Single-residue changes in a nanobody designed against a Rieske protein

The target was the Rieske (2Fe-2S) protein from Omnitrophica bacterium.

Target sequence: MPEYIPVFDVQDLPEEGLKALEVNGRAILIGRVNHQLVAFLDRCPHAAKPLKIGKLRGTELKCAWHGWTFDVLTGKSVPDHPAFRLTQYPVKIEGSKVLIIPPEPPQTSSL

Starting nanobody, numbered sequentially rather than by an antibody scheme: QVQLQESGGGLVQPGGSLRLSCAASGTIVSENLMGWYRQAPGKERELVASINSEDIRVYAESVEGRFTISRDNVKNTLYLQMNSLKPEDTAMYYCRDLDTDSWGQGTQVTVSS

Predicted complex (target, then binder):
């Protein structure tokens, strides 16, 4: 059963918005949007490019490459295309700590 | 009583490397969420890297690929290996035990051409 693990202090997150971090070898956008915690892979599921330079308006993040929009609370594209959703990670606060069920580390080649 | 003492800072040229150490007593580095923070003049203190008891590592985007957090459980010491240093890495660097909310005194890193 995957477990929540503490990764940093709640004070290290912005009050509203997203912060780009590397967690367990993966580029993650994490923060608060509409007063809710979110964490997701910093990778547009359509363009395979970073989302961190995109524009967030309300709960909708627009990818800078092809203009696809994603709802960061649900992970769904807008309009919804089920093959193209954000890779989300469970996140919560306990005390002063932010906890996440972390991404798996990048796959390594064993050649 | 928790004590954290940083060392290893100094003056280095851009592109150079430094390894910071944080010797801990009164706490167990391998069991706690540990972190490195930095504060440049006129800026707020910011998280640089953290490591928890399961070796899950977090890095600020600005240092990704250049810095490595690690620890030596026998010596009860936290490390920060800093490679490819840039002038913007110039700051006072602090060790923090996030479980006890304890801070070290800091060690200065200065990167200048």
């Amino acid at each position: 059963m995957p477990e929540y693990i503490p990764v940093f202090d709640v004070q290290d997150l912005p009050e509203e918005g997203l912060k780009a971090l590397e967690v367990n070898g993966r580029a993650i956008l994490i923060g608060r949007v509409n007063h809710q915690l979110v964490a997701f892979l910093d990778r547009c599921p359509h363009a395979a490019k970073p989302l961190k330079i995109g524009k967030l308006r309300g709960t909708e993040l627009k990818c800078a490459w092809h203009g696809w929009t994603f709802d960061v609370l649900t992970g769904k594209s807008v309009p919804d295309h089920p093959a193209f959703r954000l890779t989300q990670y469970p996140v919560k606060i306990e005390g002063s700590k932010v906890l996440i069920i972390p991404p798996e580390p990048p796959q390594t080649s064993s050649l | 009583q928790v004590q954290l003492q940083e060392s290893g800072g100094g003056l280095v040229q851009p592109g150079g490397s430094l390894r910071l150490s944080c010797a801990a007593s009164g706490t167990i580095v391998s069991e706690n969420l540990m972190g490195w923070y930095r504060q440049a003049p006129g800026k707020e203190r910011e998280l640089v890297a953290s490591i928890n008891s399961e070796d899950i590592r977090v890095y600020a985007e600005s240092v990704e690929g250049r810095f490595t957090i690690s620890r030596d459980n026998v010596k009860n010491t936290l490390y920060l290996q800093m490679n490819s240093l840039k002038p913007e890495d110039t700051a006072m660097y602090y060790c923090r035990d996030l479980d006890t909310d304890s801070w070290g005194q800091g060690t200065q890193v200065t990167v200048s051409s």

All structures and binding outcomes described here came from computation, and none was measured by experiment.

As modelled, the first candidate, with glycine in place of Arg96 in the binder's CDR3 loop, was a large loss for binding. The arginine had rested against the target's Asp9 and formed a salt bridge with it, whereas the variant could not be placed reliably on the target. Glycine has no side chain to supply either contact, which probably accounted for the loss. The starting design remained the running best.

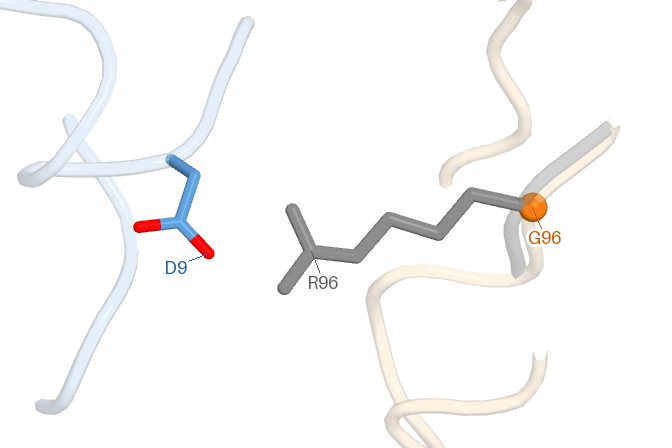
Glycine in place of binder Arg96 near target Asp9, with the old side chain in gray, the new residue in orange and the target in blue. Here and below, any dashes link polar atoms that lie close in one sampled model; the text counts only contacts that most of the models share.

The variant with leucine in place of Glu54, in CDR2, had far lower predicted affinity than the running best. The glutamate had sat close to a like charge, the target's Glu3, so removing it might have been expected to relieve repulsion. Instead, the prediction gave no dependable arrangement of the two proteins. The known contacts did not explain this result, and Glu54 stayed.

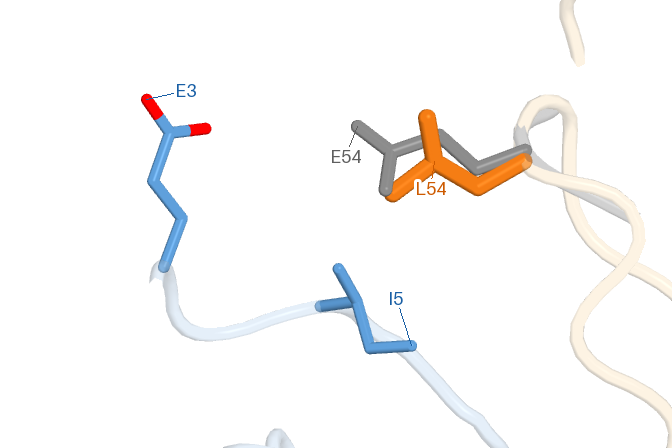
Leucine in place of binder Glu54, with target Glu3 and Ile5.

According to the prediction, histidine in place of Leu33, in CDR1, made the binder much worse at holding the target. The leucine had lain against the target's Pro6, Val7, Phe8 and Lys97, a largely nonpolar surface. With histidine, the bound position became uncertain. A flat, polar ring was presumably a poor substitute for a branched hydrocarbon on this patch, and the change was dropped.

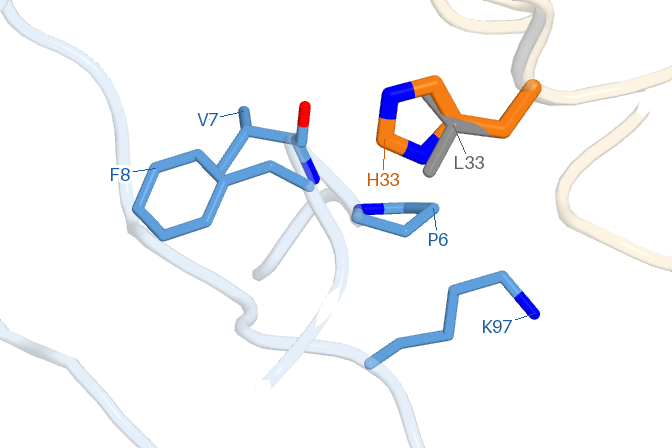
Histidine in place of binder Leu33, with target Pro6, Val7, Phe8 and Lys97.

Tryptophan in place of Leu33 was computed to be a major setback for binding. No credible complex emerged to show what became of the leucine's contacts. Tryptophan is largely hydrophobic but much bulkier, so this result and the histidine result together suggested that the site depended on leucine's size and shape. Leu33 was retained.

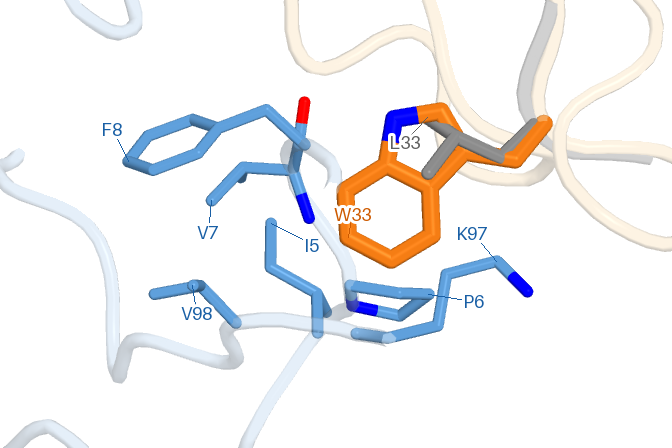
Tryptophan in place of binder Leu33, with target Ile5, Pro6, Val7, Phe8, Lys97 and Val98.

With arginine in place of Val58, in CDR2, predicted affinity fell far below that of the running best. The valine had nestled among the target's Val7, Phe8, Leu21 and Val23, all hydrophobic residues on strands. The arginine variant had no well-defined binding position. A long, charged side chain would be difficult to fit into such a cluster and costly to shield from water, so a mismatch seemed likely. The change was discarded.

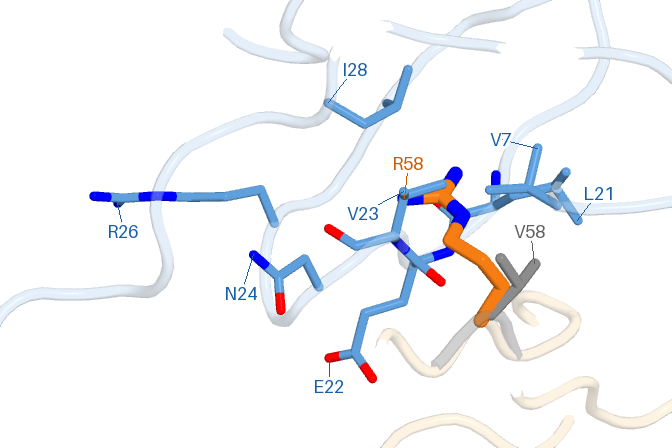
Arginine in place of binder Val58, with target residues including Val7, Leu21, Glu22 and Val23.

The prediction indicated that serine in place of Val58 left the binder far less able to hold the target. Again, the complex could not be modelled with confidence. Serine is small enough to avoid crowding, but it probably left the hydrophobic cluster underfilled while presenting a hydroxyl group to nonpolar neighbours. The valine stayed.

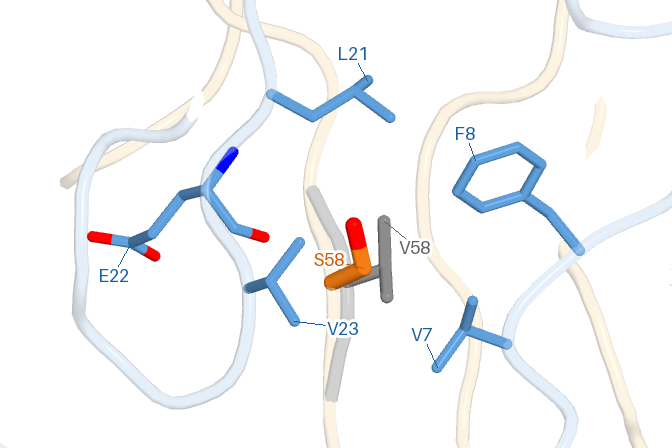
Serine in place of binder Val58, with target Val7, Phe8, Leu21, Glu22 and Val23.

In the model, phenylalanine in place of Arg57, also in CDR2, was a severe loss for binding. The arginine's contact had been a hydrogen bond between its backbone and that of the target's Asn24. Phenylalanine could in principle make the same bond, yet the variant yielded no trustworthy complex. The contacts therefore offered no explanation, and Arg57 was kept.

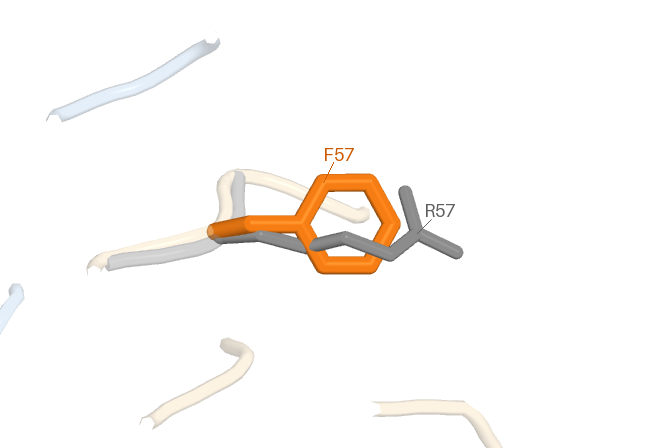
Phenylalanine in place of binder Arg57, with no target residue close enough to be drawn.

The candidate with leucine in place of Ile56, in CDR2, showed much lower computed affinity than the running best. The isoleucine had pressed against the target's Ile5, Asn24 and Pro102, while the leucine variant could not be positioned with any certainty. The two side chains have the same size and similar hydrophobicity but branch at different carbons. Shape or backbone preference may thus have mattered here, and the change was not adopted.

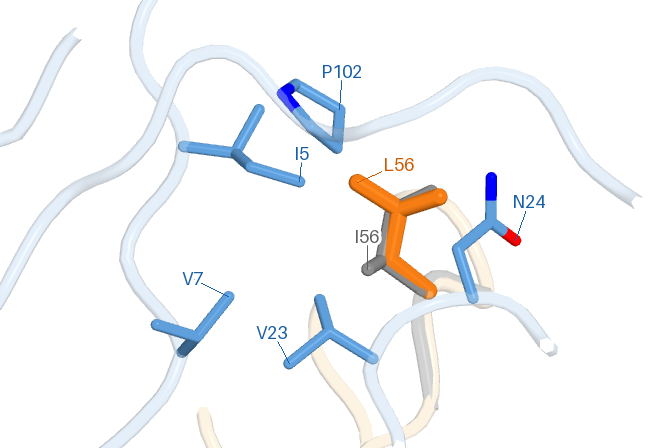
Leucine in place of binder Ile56, with target Ile5, Val7, Val23, Asn24 and Pro102.

By the prediction, histidine in place of Arg96 made the binder considerably worse at gripping the target. As with glycine, no reliable bound structure resulted. Histidine is shorter than arginine and mostly uncharged at neutral pH, so it was unlikely to reproduce the salt bridge to the target's Asp9. The arginine remained.

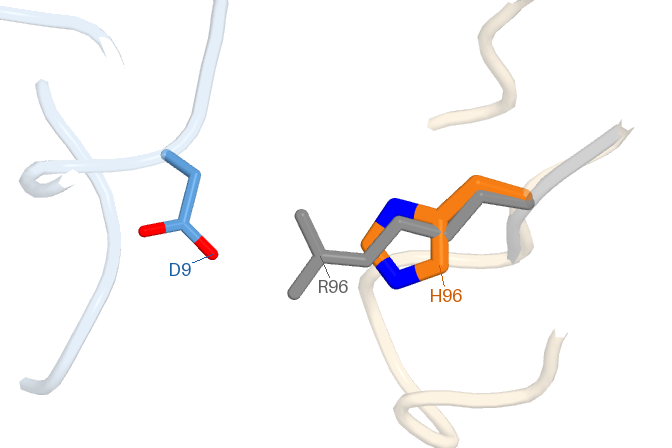
Histidine in place of binder Arg96, with target Asp9.

Leucine in place of Val58 amounted to a large predicted loss for binding. The valine's fit against the target's Val7, Phe8, Leu21 and Val23 gave way to an uncertain complex. Because leucine is also nonpolar and only one carbon larger, the result suggested that hydrophobicity was not sufficient and that valine's compact shape mattered too. The running best was unchanged.

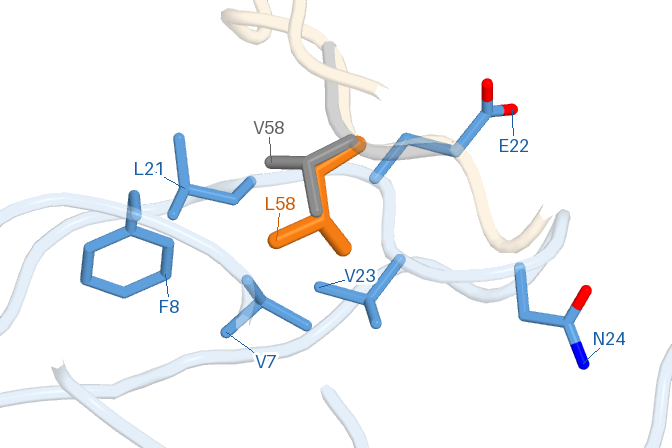
Leucine in place of binder Val58, with target residues including Val7, Phe8, Leu21 and Val23.

For tryptophan in place of Val58, modelled affinity was far lower than for the running best. This variant also lacked a convincing position on the target, and its double ring was probably too large for the site. Charged, small polar and larger nonpolar replacements had now all fared badly, consistent with a space closely matched to valine, which was kept.

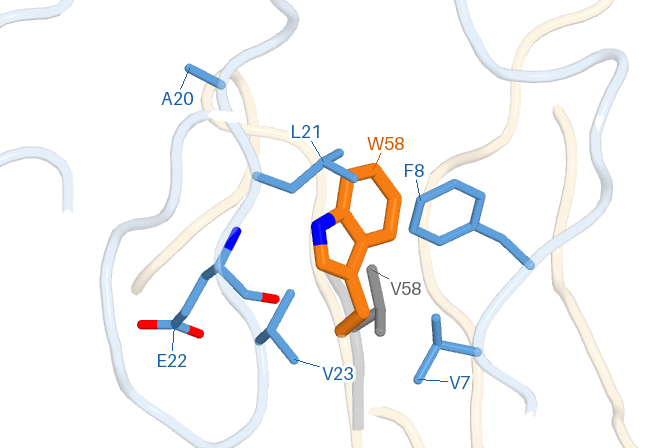
Tryptophan in place of binder Val58, with target residues including Val7, Phe8, Leu21 and Val23.

According to the prediction, valine in place of Asp99, in CDR3, left the binder with a much weaker hold on the target. The aspartate had formed a salt bridge with the target's Lys97. Valine offers neither a charge nor a side-chain hydrogen-bond acceptor to a lysine, which may be why no dependable complex was obtained. The change was set aside.

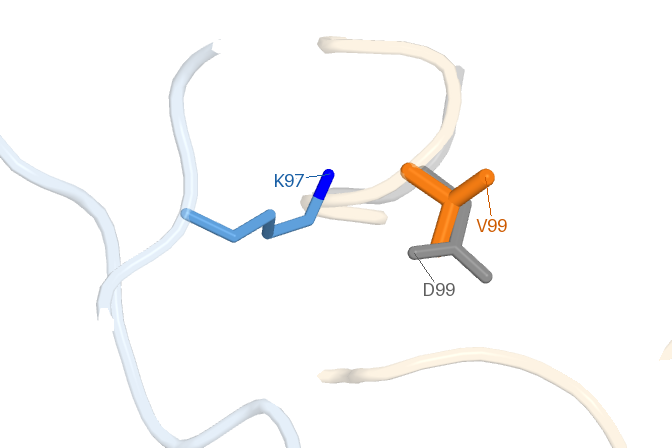
Valine in place of binder Asp99, with target Lys97.

As computed, isoleucine in place of Asn52, in CDR2, was a heavy loss for binding. The asparagine had made a hydrogen bond to the backbone of the target's Pro6, and without it the binder's placement was doubtful. Isoleucine's hydrocarbon side chain cannot donate such a bond and may have left the backbone carbonyl without a partner. Asn52 was retained.

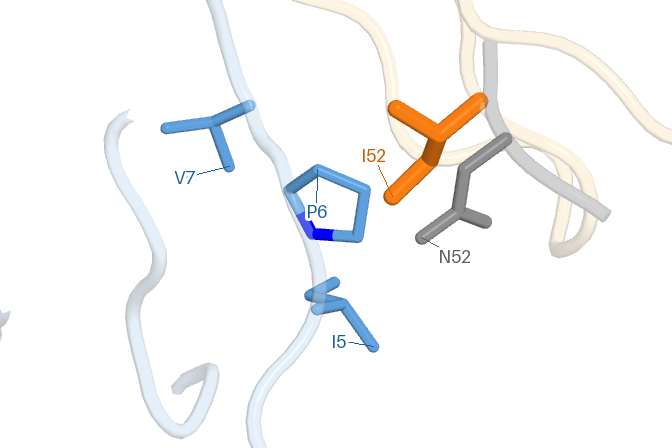
Isoleucine in place of binder Asn52, with target Ile5, Pro6 and Val7.

The variant carrying threonine in place of Asp99 had much lower predicted affinity than the running best. It produced no secure model of the complex. Threonine resembles valine in shape but adds a hydroxyl group, and that polarity was apparently no replacement for a negative charge opposite the target's Lys97. The aspartate stayed.

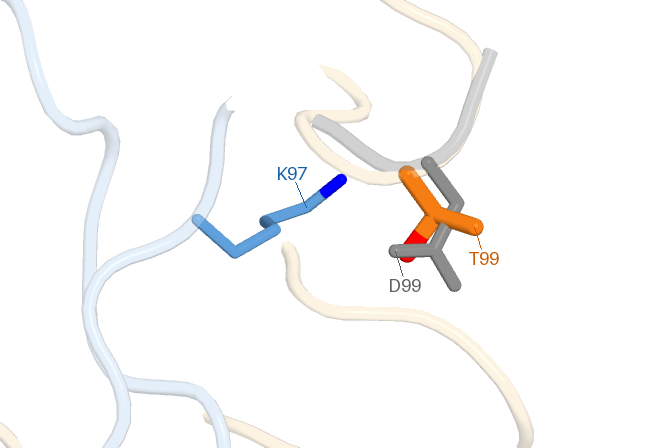
Threonine in place of binder Asp99, with target Lys97.

In the prediction, serine in place of Asp99 made the binder far poorer at holding the target. Its bound position was likewise unresolved. Serine lacks the branching of valine and threonine, so the simplest explanation for all three results was the missing salt bridge to the target's Lys97. The starting design was still the running best.

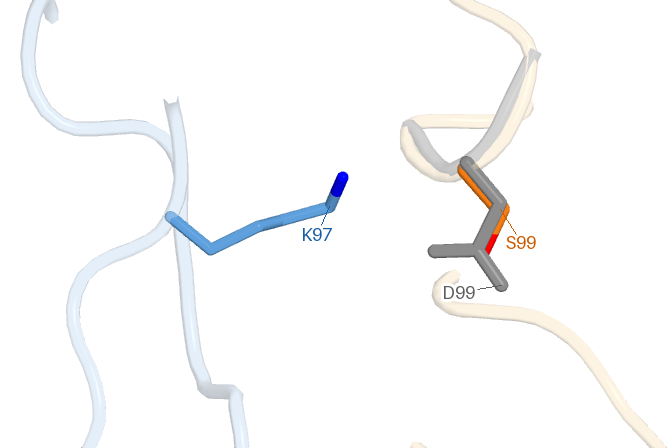
Serine in place of binder Asp99, with target Lys97.

As modelled, methionine in place of Leu98, in CDR3, was a gain for binding. The leucine had leaned on the target's Phe8 and Asp9. Methionine kept the contact with Phe8, gave up the one with Asp9, and gained a hydrogen bond through its backbone to the target's Lys97. Its flexible, unbranched side chain may have stayed against the aromatic ring while letting the loop settle into a position suited to that bond. This candidate became the running best.

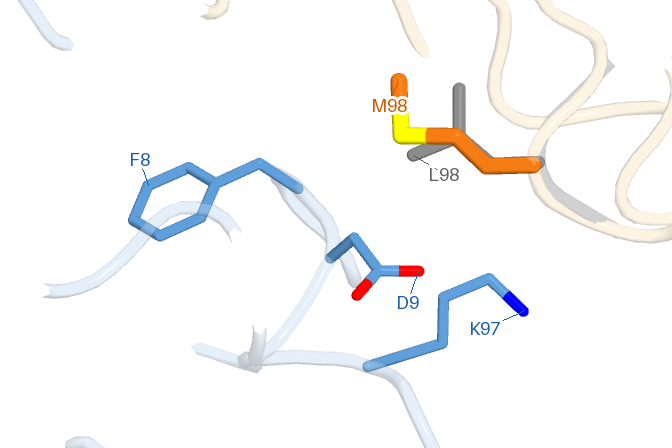
Methionine in place of binder Leu98, with target Phe8, Asp9 and Lys97.

With serine in place of Arg96, computed affinity was far lower than that of the running best, which now carried Met98. The variant could not be placed on the target with confidence. Like glycine and histidine, serine lacks arginine's reach and stable positive charge, which again pointed to the salt bridge with the target's Asp9. The change was dropped, and Met98 was carried forward.

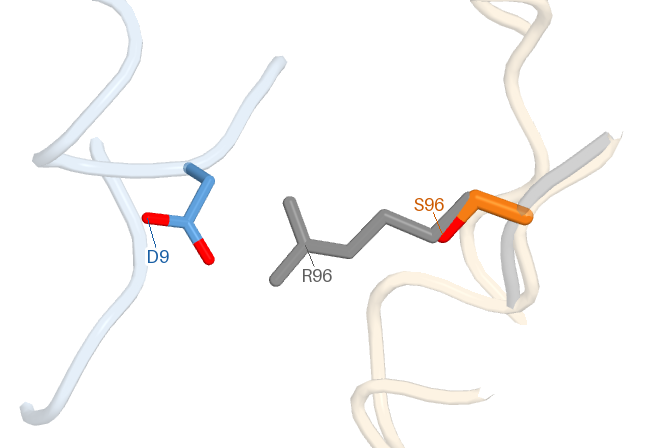
Serine in place of binder Arg96, with target Asp9.

According to the prediction, lysine in place of Glu31, in CDR1, made the binder better at holding the target. Neither residue touched the target consistently, so direct contacts did not explain the gain. The charge reversal may have acted at a distance, since the target presented several acidic residues, or it may have altered the loop. Lys31 joined Met98 in the running best.

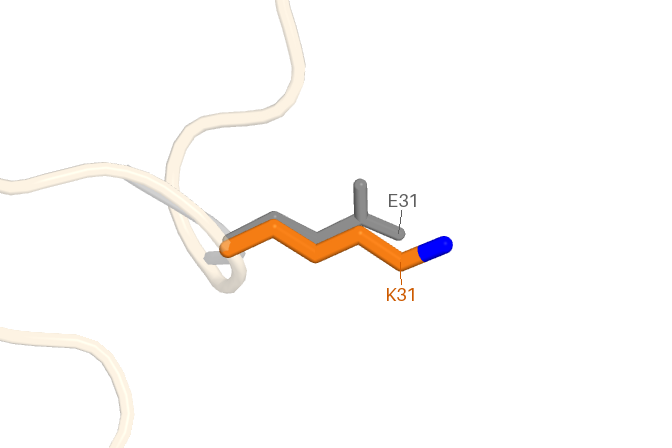
Lysine in place of binder Glu31, with no target residue close enough to be drawn.

Threonine in place of Ile28, also in CDR1, was modelled as roughly neutral for binding. This position made no sustained contact with the target before or after the change, which probably explained its tolerance of a more polar side chain. Elsewhere, the binder's Ile56 lost its contact with the target's Pro102, without an evident overall cost. The change was not carried forward.

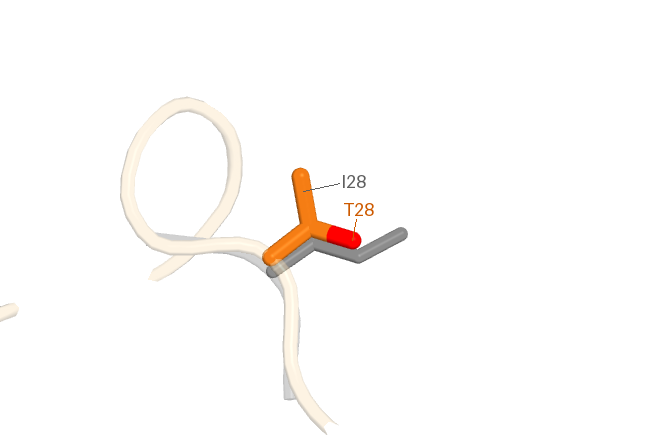
Threonine in place of binder Ile28, with no target residue close enough to be drawn.

The best design overall combined methionine in place of Leu98 with lysine in place of Glu31. It was predicted to bind far better than the starting nanobody, although confidence in its modelled interface was only moderate.

Final sequence: QVQLQESGGGLVQPGGSLRLSCAASGTIVSKNLMGWYRQAPGKERELVASINSEDIRVYAESVEGRFTISRDNVKNTLYLQMNSLKPEDTAMYYCRDMDTDSWGQGTQVTVSS

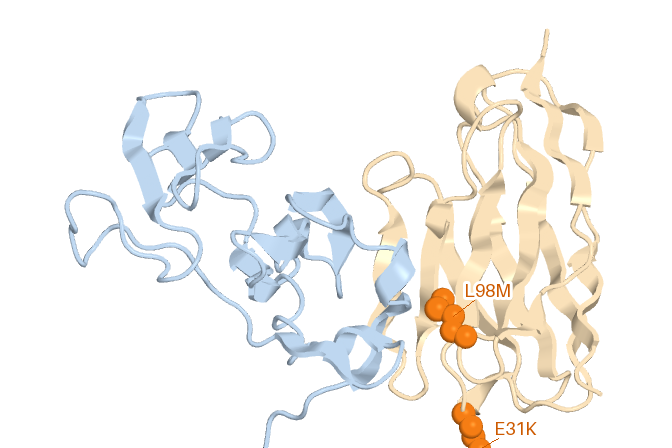
The final complex, with the target in pale blue, the binder in pale orange, and the binder's Lys31 and Met98 side chains as orange spheres.

For this target, the predictions favored closely fitted nonpolar side chains: leucine at binder position 33 against the target's Pro6, Val7, Phe8 and Lys97, isoleucine at 56 against Ile5, Asn24 and Pro102, and valine at 58 among Val7, Phe8, Leu21 and Val23. Flexible methionine was preferred to leucine at 98, beside the target's Phe8. They also favored complementary charges, with the binder's Arg96 facing Asp9 and its Asp99 facing Lys97, and a hydrogen-bond donor, Asn52, at the target's Pro6 backbone. Lysine at 31, glutamate at 54 and arginine at 57 were preferred for reasons the contacts did not reveal.

Other contacts persisted but were never varied, so their importance remained unknown. The binder's Tyr37 hydrogen-bonded to the target's Asp12, Leu47 lay against Phe8 and Asp12, Ser50 and Tyr59 bonded to the backbone at Val7 and Glu22 respectively, and Glu61 paired with Lys52. The predictions argued against neutralizing either CDR3 salt bridge, making positions 52 or 54 hydrophobic, placing rings at 33 or 57, and altering the size or branching of the side chains at 56 and 58, even conservatively.